Designing a minibinder against bacterial acyl-CoA-binding protein

A proline near the end of a helix marks the binding site on our target, a bacterial acyl-CoA-binding protein. Its ring offers a nonpolar surface, with aromatic and charged side chains nearby. All structures here are computed, and every effect on binding is a prediction drawn from the modelled interface rather than a measurement.

Target sequence: MALADDFQSAVERAPKLPKRPPSDILLQFYALFKQASVGDMEGDRPGFADFEGRAKYDAWSKLQGKAQEEAMQEYIALIERIEQEQNT

Starting binder, 68 residues: DEKEKRRRRRIEILSKLFLLYKELSKKKGKKERKEIKKRISKLFARLAKEDGPEFAKHAKDFFDFLFN

In silico complex, binder last:
Amino acid sequence: MALADDFQSAVERAPKLPKRPPSDILLQFYALFKQASVGDMEGDRPGFADFEGRAKYDAWSKLQGKAQEEAMQEYIALIERIEQEQNT
Amino acid sequence: DEKEKRRRRRIEILSKLFLLYKELSKKKGKKERKEIKKRISKLFARLAKEDGPEFAKHAKDFFDFLFN
């Protein structure tokens, strides 16, 4: 119960970051968010011209098999690290 | 005080946005999706008015990235 609430809070806090995170960090947020909320990636890799879509697909696919709760915990740890690095 | 009330309203708006984006990701009908998008747009407009257009744009970009 508390973990899911903490995860939702973590997602809601990211827009409050004073600096936009680098693309690799944003992809980690995306991948962990999808693994935590949907589970393993299913579907075909986007076409080569869809650079953002391919990056998202690849990042999410690396988490195949990771439990939902573990992904939530890792998302929370990631936002806390970024907040600390940005002094927020 | 006013500072704390403003923070609570901002948190409430962001929570509503999270739930609306989540519902949008599940809906497939054109009418339902259009109505949810309309509610999302209104909340970002309110966020821009109360917390500034730059913050509202940053929040929108993040939610769009995360859910799409």

Each design makes replacements in the template, the best binder so far, which at first is the starting sequence. Replaced residues always belong to the binder.

Problem 1. Phe18 in helix 1 rests against target Gln8, Val11 and Phe33, and Phe67 in helix 3 also meets Phe33. True or false: Phe18 to Met with Phe67 to Ala would outperform the template.

Solution. False, it is predicted to underperform. No reliable binding arrangement emerges. Losing both rings may remove too much nonpolar surface, though neither replacement can be blamed alone.

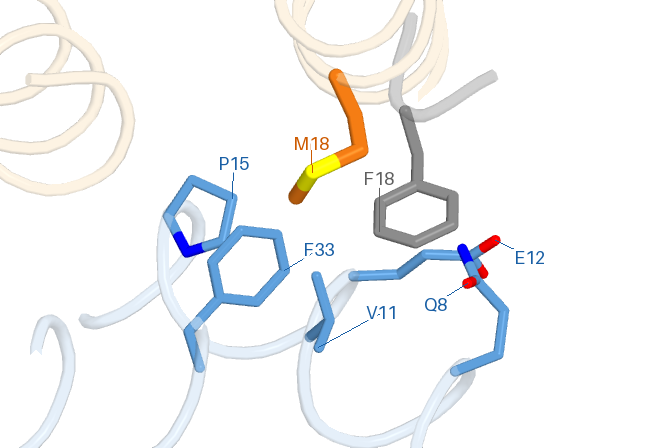
Phe18 to Met near target Gln8, Val11 and Phe33, with the old side chain gray, the new one orange and target residues blue. Each close-up shows one of several predicted models, with close polar atoms joined by dashes; the text counts only contacts that most of the models share.

Problem 2. Phe65 in helix 3 nestles among target Leu26, Leu27, Tyr30, Glu52 and Lys56, and its backbone hydrogen-bonds to Lys56. Is Phe65 to Lys, with Phe18 to Ser, neutral for binding?

Solution. No, it is predicted to be detrimental, and the binder's placement is uncertain. Lysine probably suits the largely nonpolar pocket poorly, while serine covers much less surface than a ring.

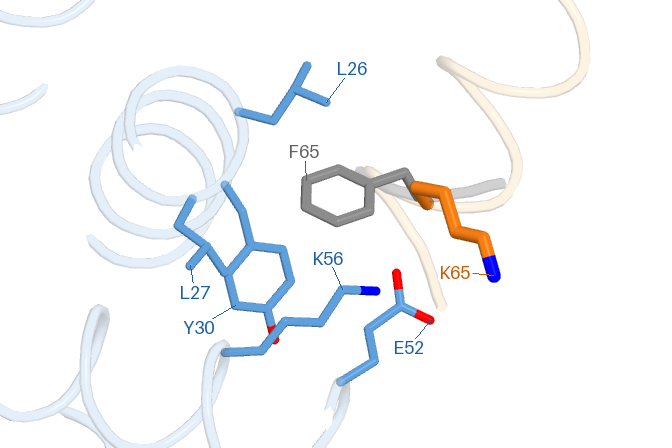
Phe65 to Lys, overlaid on the earlier pose, among target Leu26, Leu27, Tyr30 and Lys56.

Problem 3. In helix 3, Phe63 grazes target Pro15 and Leu66 leans on target Phe33. Is binding preserved after Phe63 to Met and Leu66 to Tyr?

Solution. No, predicted binding is reduced. Without a dependable pose, crowding by the larger, more polar tyrosine is only one possible cause.

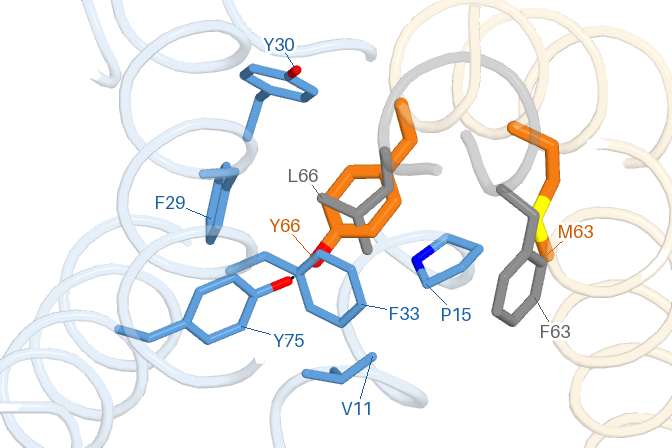
Leu66 to Tyr and Phe63 to Met near target Pro15, Phe29 and Phe33.

Problem 4. Phe62 in helix 3 covers target Ala14 and Pro15, while Leu66 meets target Phe33. True or false: Phe62 to Ala with Leu66 to Val would beat the template.

Solution. False, it is expected to fall behind, with no clear docking position. Both side chains shrink and may no longer reach the target.

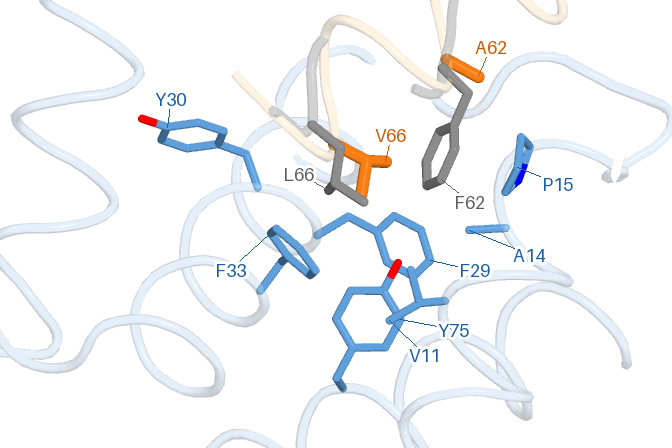
Leu66 to Val and Phe62 to Ala near target Ala14, Pro15 and Phe33.

Problem 5. This design pairs Phe63 to Met, beside target Pro15, with Phe65 to Gln, in the pocket by target Tyr30. Is the change neutral?

Solution. No, it is computed to be harmful, and the contacts are unresolved. A polar amide plausibly makes a poor substitute for a ring among leucines, although Met63 may share responsibility.

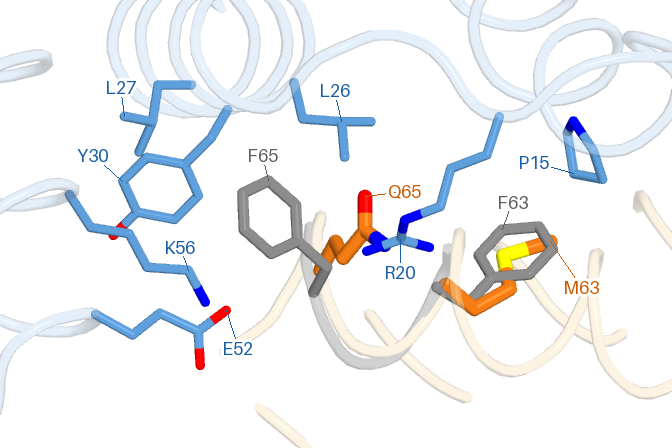
Phe65 to Gln and Phe63 to Met, overlaid on the earlier pose, near target Pro15, Leu26 and Tyr30.

Problem 6. His58 in helix 3 touches target Pro15 and hydrogen-bonds to its backbone. Does binding survive His58 to Leu, together with Phe62 to Trp over that proline and Phe65 to Val in the pocket?

Solution. No, modelled binding weakens, and no trustworthy pose remains. The missing hydrogen-bonding group, a bulky tryptophan or an underfilled pocket could each contribute.

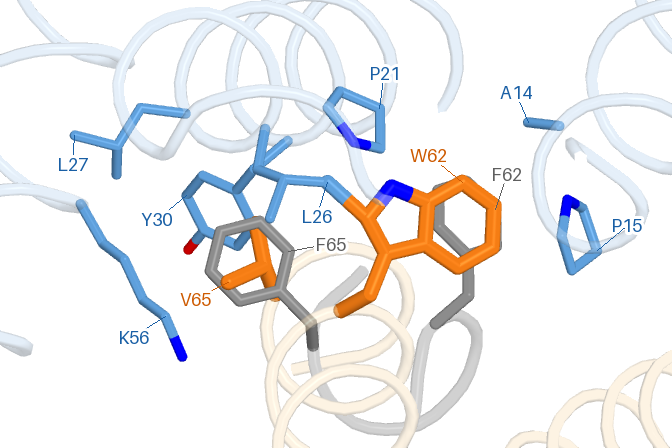
Phe62 to Trp and Phe65 to Val near target Pro15, Leu26 and Tyr30.

Problem 7. His58 and Phe62 both lie against target Pro15. True or false: His58 to Arg with Phe62 to Leu would outperform the template.

Solution. True, it is predicted to do better and becomes the template. Arg58 hydrogen-bonds to the backbone of target Leu17, and Leu62 still covers target Ala14 and Pro15. Binder Leu66 gains target Phe29, while binder Leu14 loses target Lys16. A longer hydrogen-bond donor and a trimmer hydrophobic group may together seat helix 3 better.

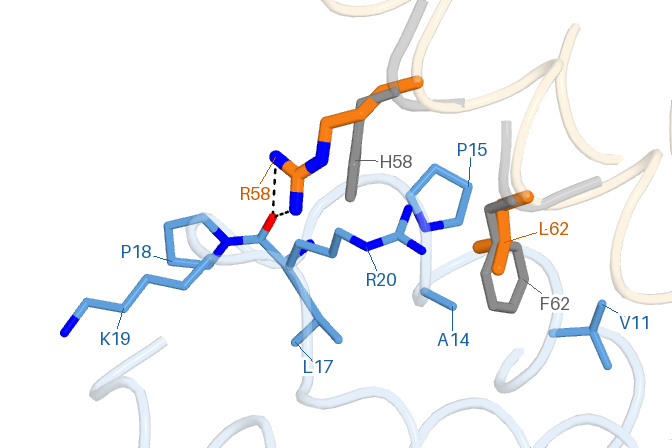
Phe62 to Leu and His58 to Arg near target Ala14, Pro15 and Leu17.

Problem 8. Neither Ser25 in helix 1 nor Lys57 in helix 3 consistently touches the target. Is Ser25 to Ala with Lys57 to Arg neutral?

Solution. Yes, it is predicted to be about neutral, so the template stays. Neither new residue engages the target, which probably explains the tie.

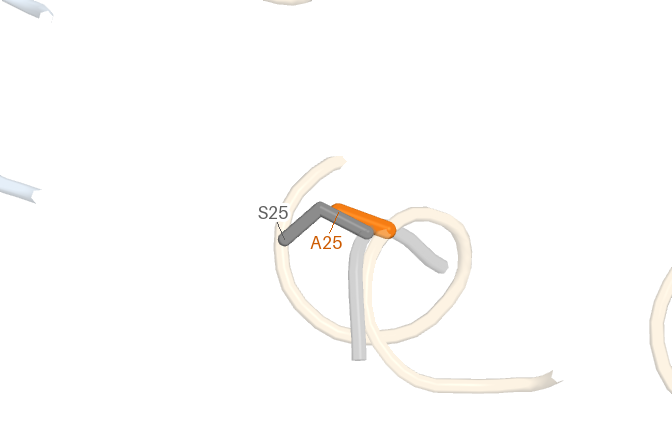
Ser25 to Ala, with no target residue near enough to draw.

Problem 9. In helix 1, Arg10 sits near the similarly charged target Lys16, and Ser15 hydrogen-bonds to target Glu12. Is binding preserved after Arg10 to Trp and Ser15 to Tyr?

Solution. No, predicted binding drops sharply, and the binder has no convincing placement. Large aromatics may crowd this polar edge, outweighing any relief from charge repulsion.

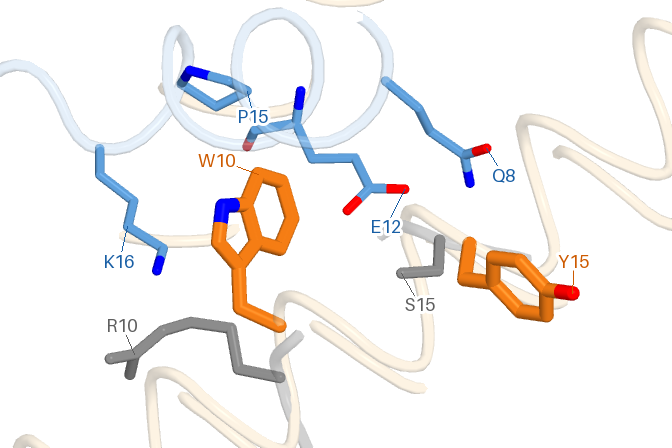
Arg10 to Trp and Ser15 to Tyr, overlaid on the earlier pose, near target Glu12 and Lys16.

Problem 10. Ser25 has no regular partner, while in helix 3 Ala59 touches target Pro15 and Phe67 touches target Phe33. True or false: Ser25 to Ala, Ala59 to Val and Phe67 to Ala would together beat the template.

Solution. True, by a large predicted margin, and all three carry forward. The backbones of Ala25 and Ala67 hydrogen-bond to target Lys34, and Val59 rests on the proline. Binder Ser15 switches from target Glu12 to Gln8, binder Phe18 gains target Phe7, and binder Arg58 bonds to the proline's backbone as binder Phe55 loses touch with that residue. The small alanines may allow a closer approach while valine fills more space, but the credit cannot be divided.

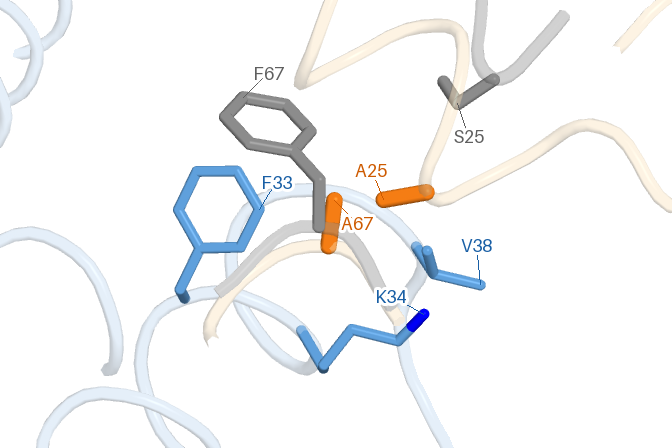
Phe67 to Ala and Ser25 to Ala near target Phe33, Lys34 and Val38.

Problem 11. Glu32 in helix 2 makes no lasting target contact, and Phe55 in helix 3 lies against target Lys16. Is Glu32 to Lys with Phe55 to Leu neutral?

Solution. No, it is predicted to be beneficial and becomes the template. Lys32 has no regular partner either, and Leu55 only brushes target Lys16, so the contacts do not explain the gain.

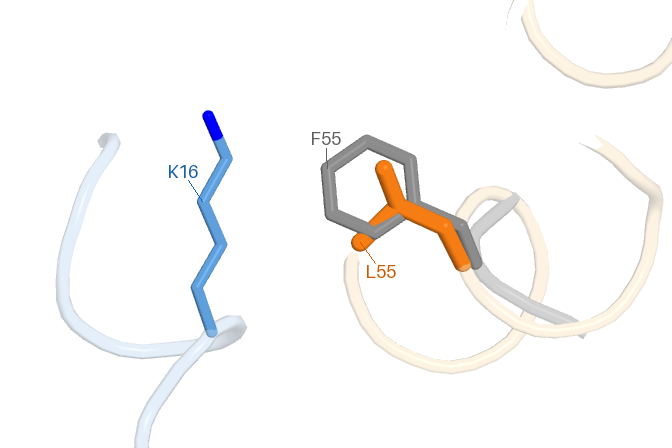
Phe55 to Leu beside target Lys16.

Problem 12. Leu55 skims target Lys16, and Phe63 now presses on target Val11 and Pro15. Is binding preserved after Leu55 to Glu and Phe63 to Met?

Solution. No, computed binding is greatly reduced, leaving the pose in doubt. Every design containing Met63 loses ground, suggesting that the ring matters, although this replacement never comes alone.

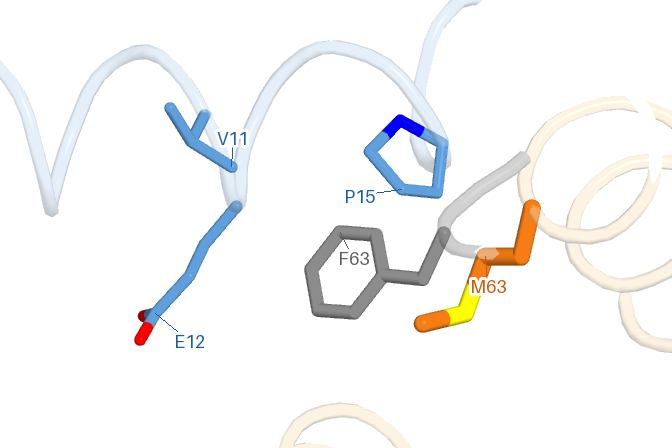
Phe63 to Met near target Val11, Glu12 and Pro15.

Problem 13. Lys22 in helix 1 lies along target Phe33, and Phe65 still occupies its pocket. True or false: Lys22 to Arg with Phe65 to Ile would outperform the template.

Solution. False, it is expected to do far worse, and its contacts cannot be reliably assigned. The pocket may need a flat ring as well as hydrophobicity, though Arg22 could also hurt.

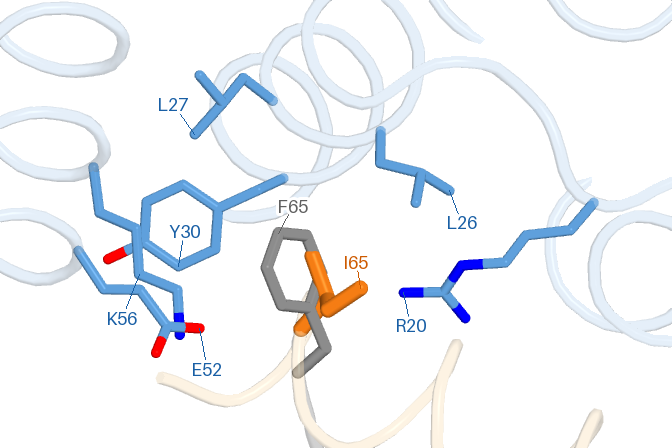
Phe65 to Ile among target Leu26, Leu27, Tyr30 and Lys56.

Problem 14. Arg10 now scarcely reaches target Lys16, and the Ala25 backbone bonds to target Lys34. Is Arg10 to Leu with Ala25 to Tyr neutral?

Solution. No, it is predicted to be strongly detrimental. Leu10 remains marginal, while Tyr25 trades the hydrogen bond for packing against target Lys34 and Val38. Binder Lys22 loses target Phe33, and binder Ser15 regains target Glu12. The tyrosine may wedge the surfaces apart, though losing Arg10 could matter too.

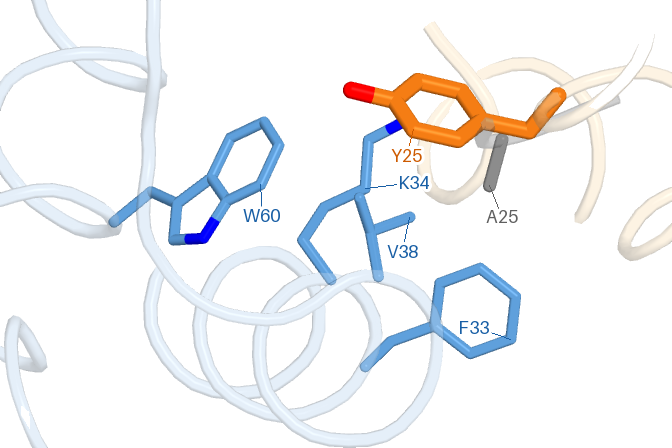
Ala25 to Tyr near target Phe33, Lys34 and Val38.

Problem 15. Ile11 in helix 1 has no consistent partner, and Leu62 covers target Ala14 and Pro15. Is binding preserved after Ile11 to Lys and Leu62 to Ile?

Solution. Predicted binding is preserved and improved, giving a new template. Lys11 forms a salt bridge with target Glu12, and Ile62 keeps only the proline contact. Binder Asp61 gains a salt bridge with target Arg20, and binder Lys22 meets target Ser37. Better charge pairing is a likely reason.

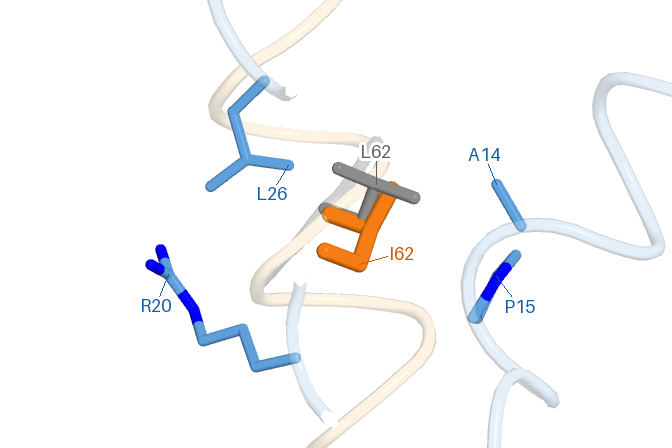
Leu62 to Ile near target Ala14, Pro15 and Arg20.

Problem 16. Glu35 in helix 2 lacks a stable target contact, and Ile62 rests on target Pro15. True or false: Glu35 to Ala with Ile62 to Leu would beat the template.

Solution. False, the two are predicted roughly to tie, and the template stays. Leu62 recovers target Ala14, while the links to target Arg20 and Ser37 disappear. Leucine and isoleucine seem interchangeable here, which points tentatively to binder Lys11 for the previous gain.

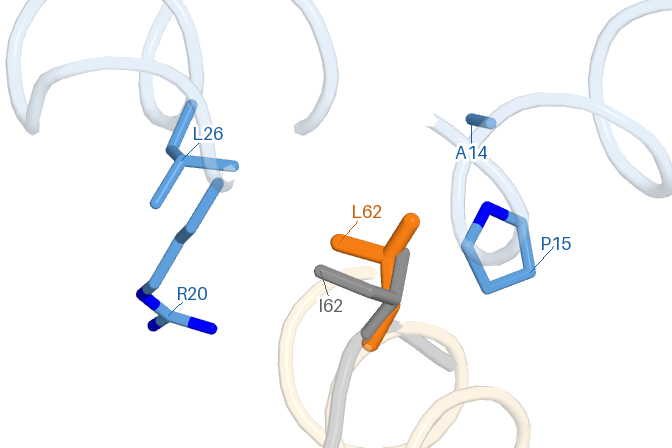
Ile62 to Leu near target Ala14, Pro15 and Arg20.

The best design overall comes from Problem 15, and it is predicted to bind far better than the start, with a confidently modelled interface. It carries Lys11, Ala25, Lys32, Leu55, Arg58, Val59, Ile62 and Ala67.

Final sequence: DEKEKRRRRRKEILSKLFLLYKELAKKKGKKKRKEIKKRISKLFARLAKEDGPELAKRVKDIFDFLAN

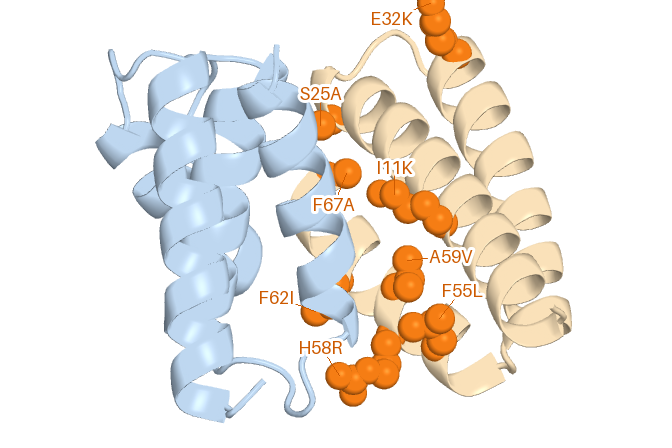
The final complex, with the target pale blue, the binder pale orange and side chains that differ from the start as orange spheres.

The predictions favor a nonpolar core. Binder Val59, Phe63 and Ile62 or Leu62 surround target Pro15, Phe65 fills the pocket by target Tyr30, Leu66 meets target Phe29 and Phe33, and Phe18 covers target Phe7 and Val11. Around this core they favor polar partners: binder Arg58 for the target backbone, Lys11 for target Glu12 and Ser15 for target Gln8, along with small residues at binder positions 25 and 67, whose backbones reach target Lys34.

Because the replacements come in groups, each preference remains an inference. With that caution, the predictions argue against giving up the rings at binder positions 18, 63 and 65, shrinking positions 62 and 66 to alanine and valine, or introducing tyrosine or tryptophan at 10, 15, 25, 62 or 66.